# An antibody Fv against a Thermoflavifilum DUF167 protein

A histidine on a loop between helices is the landmark of this site on the target, a DUF167 domain-containing protein from Thermoflavifilum. The binder is an antibody Fv. None of its versions here has been made or assayed; structures and binding effects alike are computed.

Target sequence, possibly one domain of the protein: MQTTLTIHVHAPARQARYRWLDTSTLKMHVCAPREKGKANEQLIADLASHLHLNKQDIQMVSGHTSTLKRVILPLSLEEIHQRMP

Starting Fv: VH: DVQLQESGPSLVKPSQTLSLTCSVTGDSITSNYWSWIRKFPGNRLEYMGYVDVFGSPQYNPSLKSRISITRDTSKNQYYLDLNSVTTEDTATYYCANNGAMYWGQGTLVTVSA VL: DIVLTQSPATLSVTPGNSVSLSCRASQSVRSMAHWYQQKSHESPRLLIKYANQRDSGIPSRFRGRGRGTRFRLSINSVETEDFGMYFCQQSLSKVPTFGGGTKLEIK

Here is the predicted structure of the unmutated complex.
């Protein structure tokens, strides 16, 4: 099962954190700077850690240069919310 | 590019704490989550647990009361502490990144009186 | 816990023949199953990720298939360097689990 999430990203942040804006839209704060793809790399690492996935499980499909990103995950929405309440 | 190396004692007495270190090069400890896995005599593998990107651990329920996995980001190292060992904890201990794409060489730890 | 059962426990094969190794999960793990090889005196090596994706550098004679509760690893035309232990792993659980392994040995 695959799920597409929309993610609003704040970077750089002082602390990593997240909250849901709706059932499939996530606000994420990442500590890495926005430059040279570092925020994207850290976003993927943070998300993989929360979801217990390898970083390569998570495919960013749009928003590489935008604060609004879309990613594909190999989990159902239910499983995602179980791991990220 | 990523390299992991286990270090620690090869012999531990029953009831003591087994303590191992994994040194990571080629990746930052905060950019992945890092695991301990062990292989028993008889070739059975057991995933012991991991420490995540945020420093929070997850443990195999069978070990939950005895295991601690921690990290030191300044040294780029993470650690295993296994309390109250018995001879049944004799195994080769591996550190690995999550997804187990990279493994250390493993260290045999024997628990014996 | 999700239990993975591998069969057979031991598989004897003459080099050049093909084999298929089985892994059965106690409940669906979707495509979150992976295969590792471990030769004597070596660390485990990732072969197949996400049921059917070969890891970088893995020869094409290794092929994975399956979904849900049933997974197979095929090795076409087994070579002498292929003998050793093969483990399946599931990563759907918060803490992954391994199967008991299949020993591939020379006949």
């Amino acid at each position: 099962m695959q799920t597409t999430l929309t993610i609003h990203v704040h970077a750089p942040a002082r602390q990593a954190r997240y909250r849901w804006l709706d059932t499939s839209t996530l606000k994420m704060h990442v500590c890495a700077p926005r430059e040279k793809g570092k925020a994207n790399e850290q976003l993927i690492a943070d998300l993989a850690s929360h979801l217990h996935l390898n970083k390569q499980d998570i495919q960013m499909v749009s928003g590489h240069t935008s604060t609004l990103k879309r990613v594909i995950l190999p989990l159902s929405l239910e499983e995602i919310h179980q791991r990220m309440p | 590019d990523v390299q992991l190396q286990e270090s620690g004692p090869s012999l531990v007495k029953p009831s003591q704490t087994l303590s191992l270190t994994c040194s990571v090069t080629g990746d930052s400890i905060t950019s992945n989550y890092w695991s301990w896995i062990r292989k028993f005599p008889g070739n059975r593998l057991e995933y012991m647990g991991y420490v995540d990107v945020f420093g929070s651990p997850q443990y195999n329920p069978s070990l939950k009361s005895r295991i601690s996995i921690t990290r030191d980001t300044s040294k780029n190292q993470y650690y295993l502490d296994l309390n109250s060992v018995t001879t049944e904890d004799t195994a080769t201990y591996y550190c690995a990144n999550n997804g187990a794409m990279y493994w250390g060489q493993g260290t045999l730890v024997t628990v014996s009186a | 816990d999700i239990v993975l059962t591998q069969s057979p426990a031991t598989l004897s094969v003459t080099p050049g023949n093909s084999v298929s190794l089985s892994c059965r999960a106690s409940q669906s793990v979707r495509s979150m199953a992976h295969w590792y090889q471990q030769k004597s005196h070596e660390s485990p090596r990732l072969l197949i990720k996400y049921a059917n994706q070969r890891d970088s550098g893995i020869p094409s004679r290794f092929r994975g298939r399956g979904r849900g509760t049933r997974f197979r690893l095929s090795i076409n035309s087994v070579e002498t360097e292929d003998f050793g232990m093969y483990f399946c792993q599931q990563s759907l659980s918060k803490v992954p689990t391994f199967g008991g392994g299949t020993k591939l040995e020379i006949k």

Numbering runs sequentially along each chain, and residues marked heavy or light belong to the binder. That histidine, target His52, starts out against heavy Tyr33, heavy Tyr50 and light Lys94. Each variant is compared with the parent, the best design so far, and its replacements are kept only if it becomes the new parent.

## The heavy-chain loops

Q: What happens when we change heavy asparagine 98 to valine, in CDR-H3?

A: The modelled interaction gets stronger, and this variant becomes the parent. The asparagine only grazes target Leu53 and Asn54, and valine makes no lasting contact. New hydrogen bonds appear elsewhere, from heavy Asn97 to target Asn54 and from the light Ser31 backbone to target Glu79, so the benefit is probably indirect.

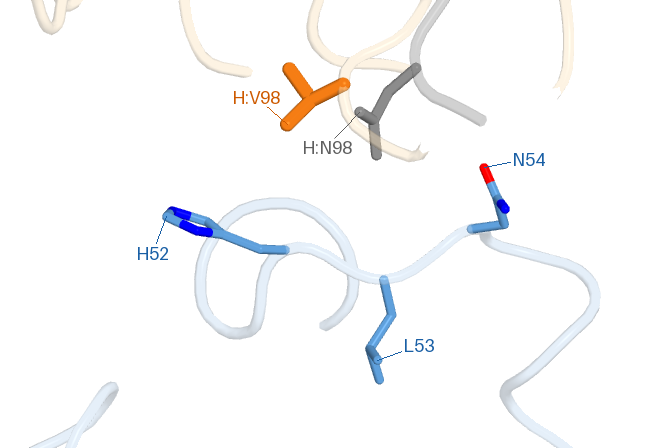
Heavy asparagine 98 to valine near target His52, Leu53 and Asn54, with the old side chain gray, the new one orange and target residues blue. In every panel, a dashed line is a polar contact in that particular model; the text follows the consensus of the predictions, so the two can differ.

Q: How about heavy aspartate 27 to asparagine, in CDR-H1?

A: This is predicted to be very harmful. The aspartate forms a salt bridge with target Lys55, whereas the variant cannot be placed reliably on the target. Asparagine keeps nearly the same shape but has no charge, which suggests that the charge is what matters.

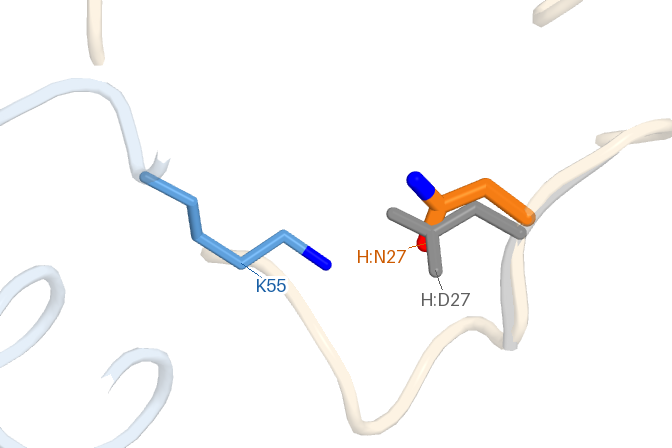
Heavy aspartate 27 to asparagine, laid onto the parent's pose, with target Lys55.

Q: Staying in CDR-H1, what does heavy asparagine 32 to aspartate do?

A: It is expected to hurt badly. The asparagine brushes target Lys55, and with aspartate the binding position becomes uncertain. An acid near a lysine might seem attractive, so this contact does not explain the loss.

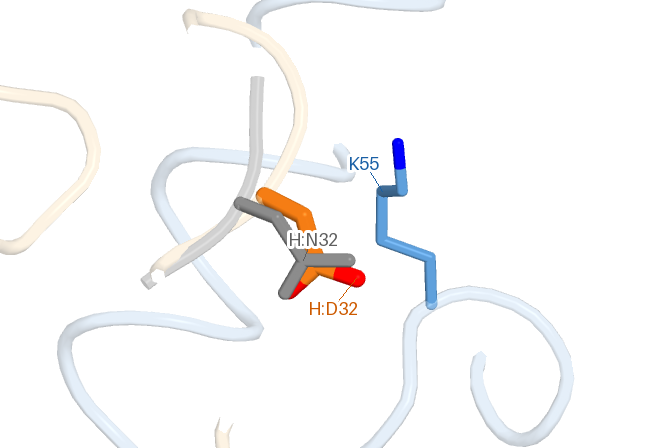
Heavy asparagine 32 to aspartate, with target Lys55.

Q: Suppose we combine heavy serine 31 to tryptophan, in CDR-H1, with heavy glycine 99 to threonine, in CDR-H3?

A: The modelled interaction gets much weaker, with no dependable placement. In the parent, the serine's backbone hydrogen-bonds to target Lys55 and the glycine skims target Asn54. Both replacements add bulk, so crowding is plausible, though we cannot tell where.

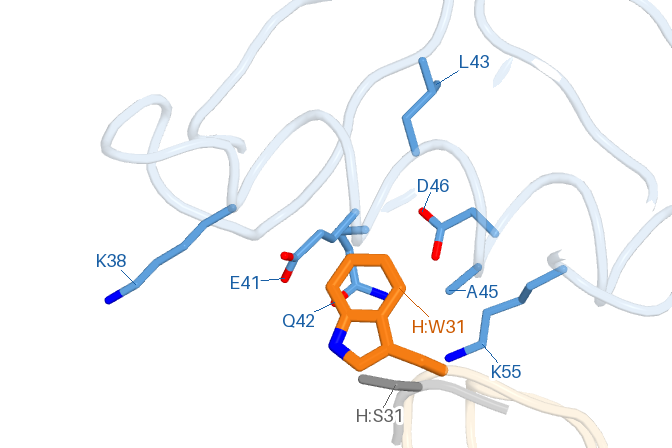
Heavy serine 31 to tryptophan, laid onto the parent's pose, with target residues including Gln42, Ala45 and Lys55.

Q: And heavy phenylalanine 54 to leucine, in CDR-H2, with heavy glycine 99 to proline?

A: The pair is predicted to be harmful, and the docking becomes doubtful. The phenylalanine ring rests against target Ala16, Asp46 and His50, a surface that leucine may cover less well. Proline could also strain the backbone where glycine passes target Asn54.

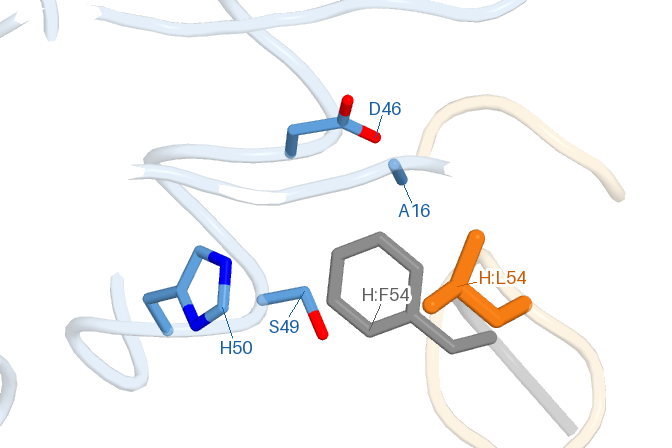
Heavy phenylalanine 54 to leucine, with target Ala16, Asp46, Ser49 and His50.

## Where heavy and light loops share the surface

Q: What if heavy serine 31 to tryptophan comes with light leucine 92 to asparagine, in CDR-L3?

A: Expect this to hurt greatly. The parent has backbone hydrogen bonds from the serine to target Lys55 and from the leucine to target Arg83; the variant has no trustworthy fit. Tryptophan is common to this loss and an earlier one, which makes it suspect, but it never appears alone.

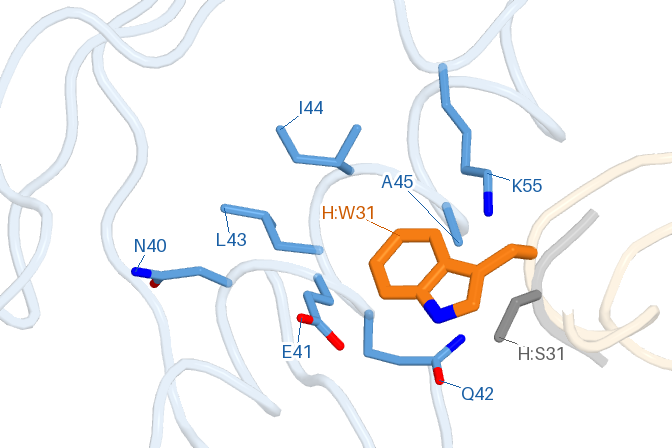
Heavy serine 31 to tryptophan, laid onto the parent's pose, with target Asn40 through Ala45 and Lys55.

Q: How does the Fv take heavy asparagine 32 to tyrosine together with heavy aspartate 52 to asparagine, in CDR-H2?

A: The modelled interaction weakens sharply, and the complex is left unresolved. The original residues only glance off target Lys55 and Ser49, respectively. Such faint contacts explain little, and these side chains may instead support their own loops.

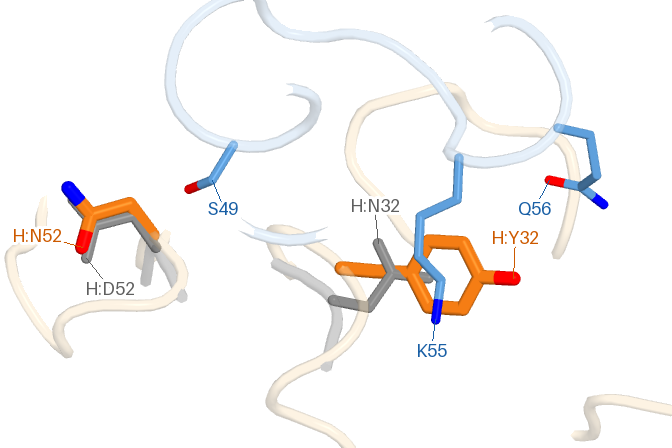
Heavy asparagine 32 to tyrosine and heavy aspartate 52 to asparagine, laid onto the parent's pose, with target Ser49, Lys55 and Gln56.

Q: What follows from heavy valine 53 to alanine, in CDR-H2, plus light serine 91 to aspartate, in CDR-L3?

A: The prediction is of serious harm, with no clear binding position. The valine lies against target Ser49 and hydrogen-bonds to it through its backbone, while the serine's backbone bonds to target Arg83. Alanine may leave a gap, or aspartate may bring charge into a confined space.

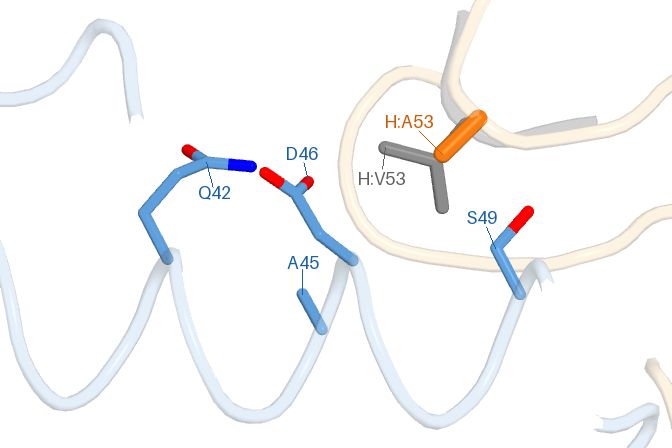
Heavy valine 53 to alanine, with target Gln42, Ala45, Asp46 and Ser49.

Q: Within CDR-L3, what about light serine 93 to asparagine and light lysine 94 to leucine?

A: Together they are expected to hurt severely. Both original residues lightly touch target His52, and the serine also reaches target Arg83. The variant's placement is unreliable, and those marginal contacts do not say why.

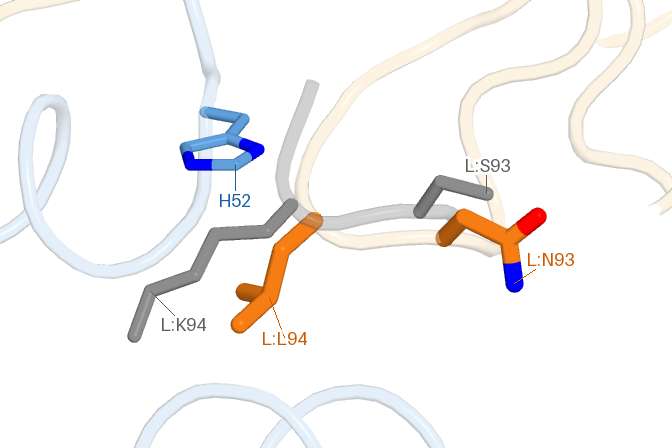
Light serine 93 to asparagine and light lysine 94 to leucine, with target His52.

Q: Now take heavy tyrosine 50 to valine, in CDR-H2, with light serine 31 to glycine, in CDR-L1. What changes?

A: The modelled interaction becomes far weaker, and its geometry uncertain. The tyrosine both leans on target His52 and hydrogen-bonds to it, while the serine bonds to target Glu79 through backbone and side chain. The variant lacks the ring and both hydroxyls, and any of these losses could matter.

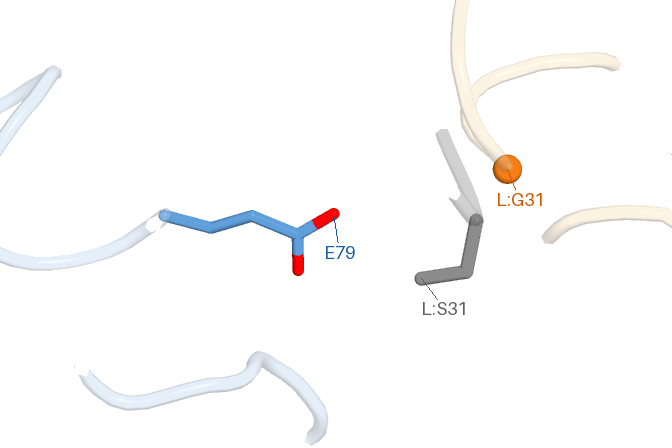
Light serine 31 to glycine, with target Glu79.

Q: What is the effect of heavy aspartate 52 to glutamine alongside light glutamine 53 to aspartate, in CDR-L2?

A: This is predicted to be highly harmful, leaving no credible docking. In the parent, the heavy aspartate just reaches target Ser49 and the light glutamine just reaches target Pro74. Charge changes at both positions, but the contacts offer no clear cause.

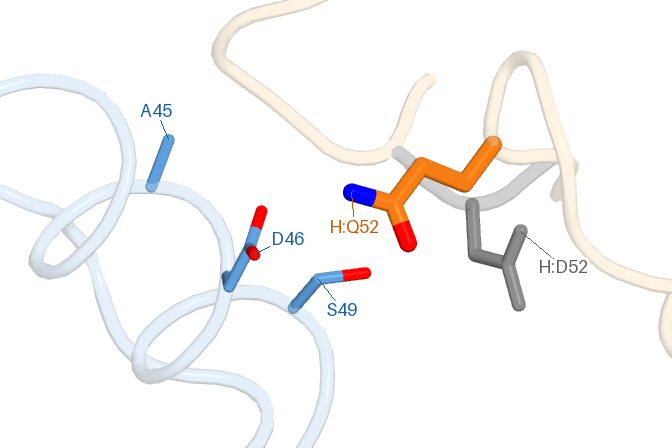
Heavy aspartate 52 to glutamine, laid onto the parent's pose, with target Ala45, Asp46 and Ser49.

Q: And heavy valine 53 to proline, joined by light lysine 94 to histidine?

A: They are expected to hurt a great deal, and the fit is again in doubt. Proline has no backbone NH and restricts the loop, which could disturb the valine's hydrogen bond and snug fit with target Ser49. The lysine only skirts target His52, but its replacement may contribute too.

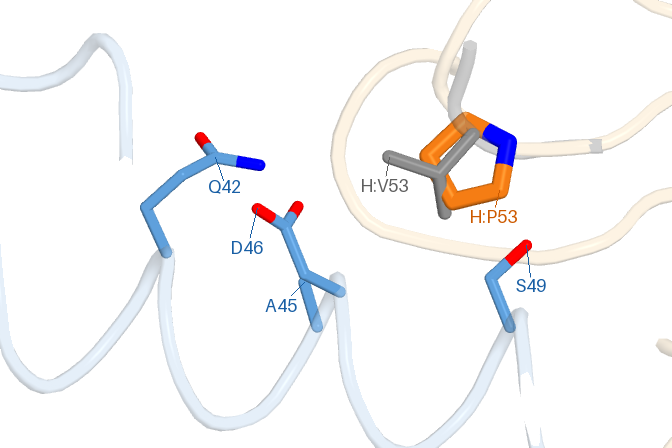
Heavy valine 53 to proline, laid onto the parent's pose, with target Gln42, Ala45, Asp46 and Ser49.

## CDR-L3 and its neighbours

Q: What does light serine 93 to glutamine do by itself?

A: The modelled interaction gets much weaker. The serine has only fleeting contact with target His52 and Arg83, yet with glutamine the Fv finds no convincing position. Perhaps this loop needs a small residue here, which would also fit the earlier asparagine variant.

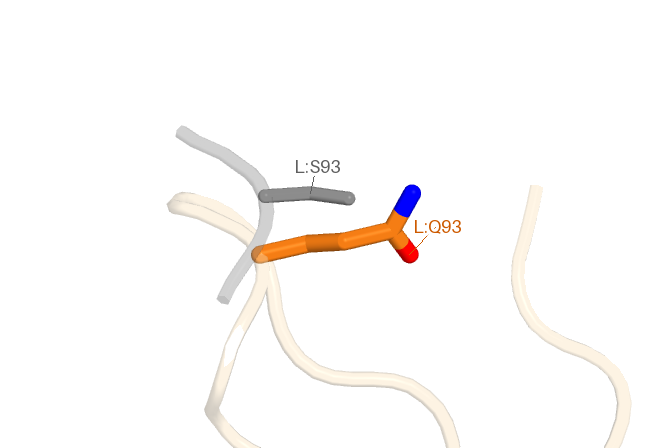
Light serine 93 to glutamine, with no target residue near enough to be drawn.

Q: What of light methionine 32 to valine, in CDR-L1, with light serine 93 to leucine?

A: Considerable harm is predicted, with the binding position unsettled. Methionine makes a hydrophobic contact with target Leu75 that the shorter valine may not reach. Leucine also enlarges the serine beside target His52 and Arg83, so either replacement could be responsible.

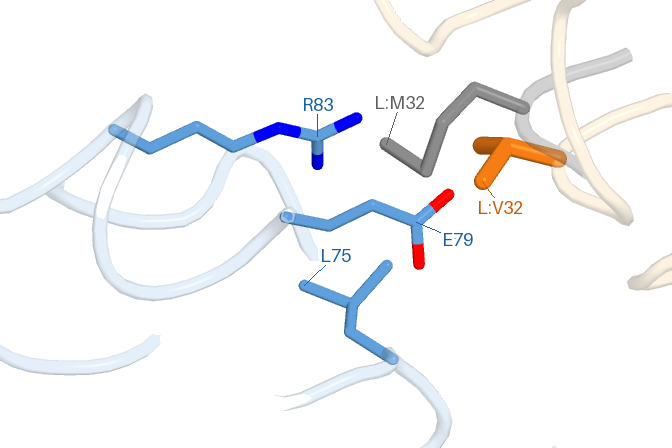
Light methionine 32 to valine, with target Leu75, Glu79 and Arg83.

Q: How do heavy methionine 101 to alanine, in CDR-H3, and light arginine 30 to glycine, in CDR-L1, fare together?

A: The modelled interaction gets much stronger, and both pass into the new parent. The methionine presses against target Asn54 and Gln56, which alanine only brushes. The arginine lies along target Glu78 and Glu79, with a salt bridge to Glu78, whereas glycine merely grazes Glu79.

Elsewhere, light Leu92 settles against target Gln82 and Arg83, and light Pro96 against target His52, while light Ser91 loses its backbone bond to Arg83. Trimming long side chains may let CDR-L3 seat more closely, even at the cost of a salt bridge, though neither replacement can be credited alone.

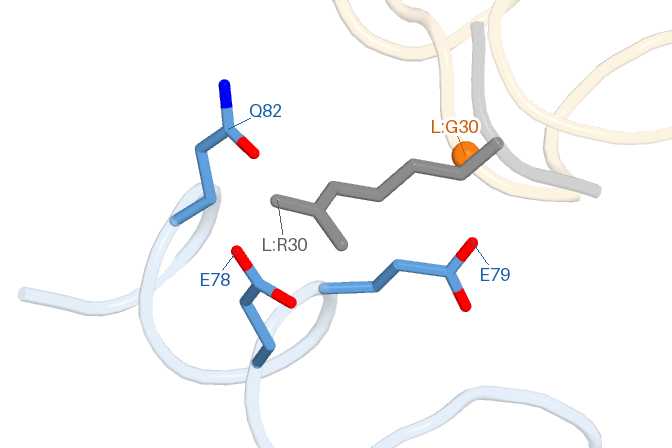
Light arginine 30 to glycine, with target Glu78, Glu79 and Gln82.

Q: What if we change heavy valine 98 to asparagine, its starting residue, and light serine 91 to threonine?

A: The pair is predicted to be helpful, and the parent takes on both. Neither residue at heavy 98 holds a steady target contact, and threonine keeps the serine's backbone hydrogen bond to target His52. Heavy Val53 shifts from target Ala45 to Asp46. Threonine's extra methyl might steady its loop, but the contacts do not explain the gain, and valine's earlier advantage may depend on its surroundings.

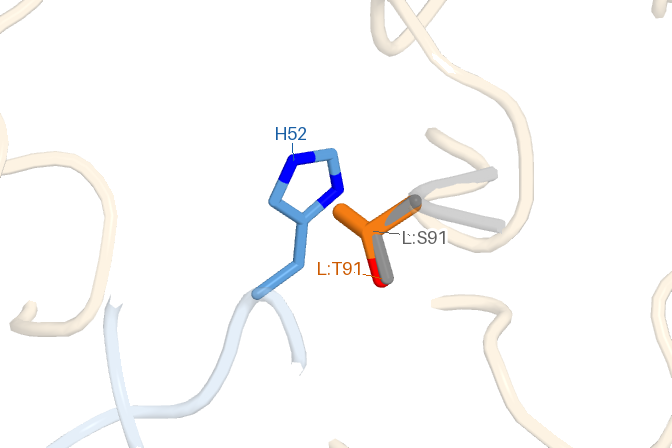
Light serine 91 to threonine, with target His52.

Q: What comes of heavy tyrosine 50 to phenylalanine with light serine 31 to lysine?

A: This is expected to hurt substantially. Phenylalanine still rests on target His52 but cannot make the tyrosine's hydrogen bond. Lysine keeps the backbone bond to target Glu79 but loses the side-chain one, and forms no salt bridge in exchange. Heavy Val53 also leaves target Asp46. As in the valine and glycine variant, both hydroxyls go at once, so at least one probably matters.

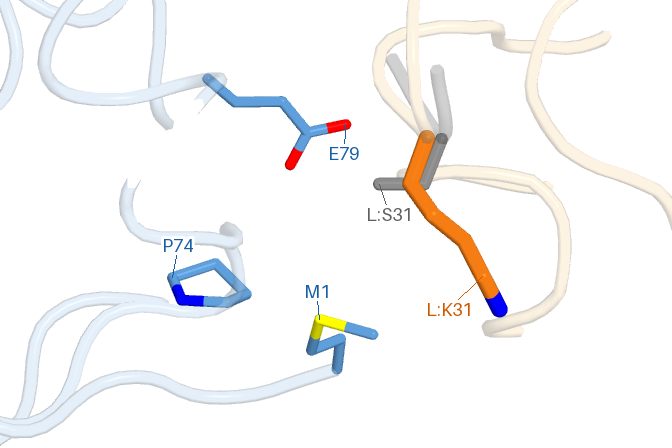
Light serine 31 to lysine, with target Met1, Pro74 and Glu79.

Q: And light leucine 92 to glutamine?

A: The modelled interaction weakens greatly. Glutamine gains a hydrogen bond to target Gln82 and keeps the backbone bond to Arg83, but loses leucine's close fit against both. Light Met32 also leaves target Glu79, and light Ser93 loses its backbone bond to Arg83. New contacts from heavy Val53 to target Ala45 and from heavy Asn98 to target Asn54 do not compensate. Long polar side chains have nonpolar stems, and covering these seems worth more here than the added hydrogen bond.

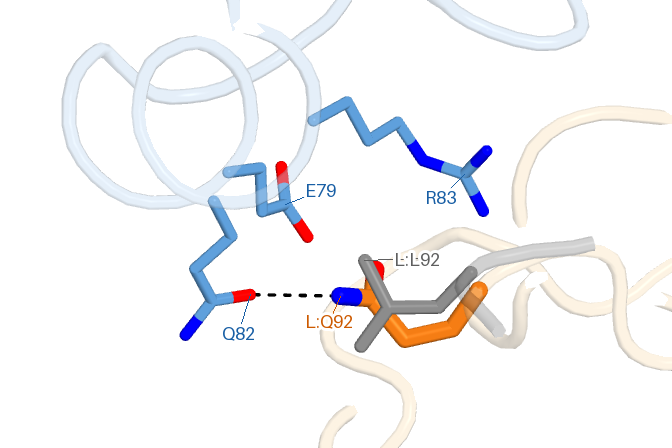
Light leucine 92 to glutamine, with target Glu79, Gln82 and Arg83.

## What this target wants from a binder

The best design carries heavy methionine 101 to alanine, light arginine 30 to glycine and light serine 91 to threonine, with heavy Asn98 restored. Its modelled interaction is far stronger than the starting Fv's, and its interface is predicted with confidence.

Its sequence: VH: DVQLQESGPSLVKPSQTLSLTCSVTGDSITSNYWSWIRKFPGNRLEYMGYVDVFGSPQYNPSLKSRISITRDTSKNQYYLDLNSVTTEDTATYYCANNGAAYWGQGTLVTVSA VL: DIVLTQSPATLSVTPGNSVSLSCRASQSVGSMAHWYQQKSHESPRLLIKYANQRDSGIPSRFRGRGRGTRFRLSINSVETEDFGMYFCQQTLSKVPTFGGGTKLEIK

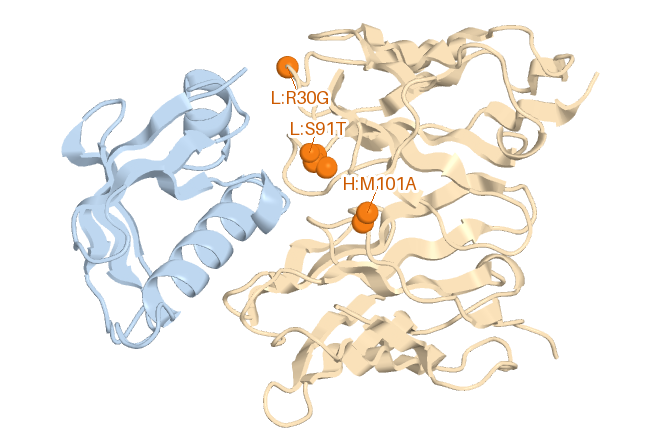
The whole final complex, with the target pale blue, the binder pale orange and side chains that differ from the start as orange spheres.

The predictions favor surrounding target His52 with heavy Tyr33, heavy Tyr50, light Pro96 and the backbone of light Thr91. On the heavy side, they favor an acid at position 27 for target Lys55, with hydrophobic Val53 and Phe54 covering target Asp46, Ser49 and His50.

On the light side, they favor nonpolar Leu92 against target Gln82 and Arg83, Ser31 bonding to Glu79, and Met32 reaching Leu75. Light Lys49 and Tyr50 supply a salt bridge and a hydrogen bond to target Asp57, though neither is varied here. Small residues at heavy 101 and light 30 are favored as a pair.

The clearest things to avoid, since each is predicted to hurt alone, are asparagine at heavy 27, aspartate at heavy 32, and glutamine at light 92 or 93. With less certainty, the predictions also discourage bulk at heavy 31 and removing the hydroxyls of heavy Tyr50 and light Ser31 together.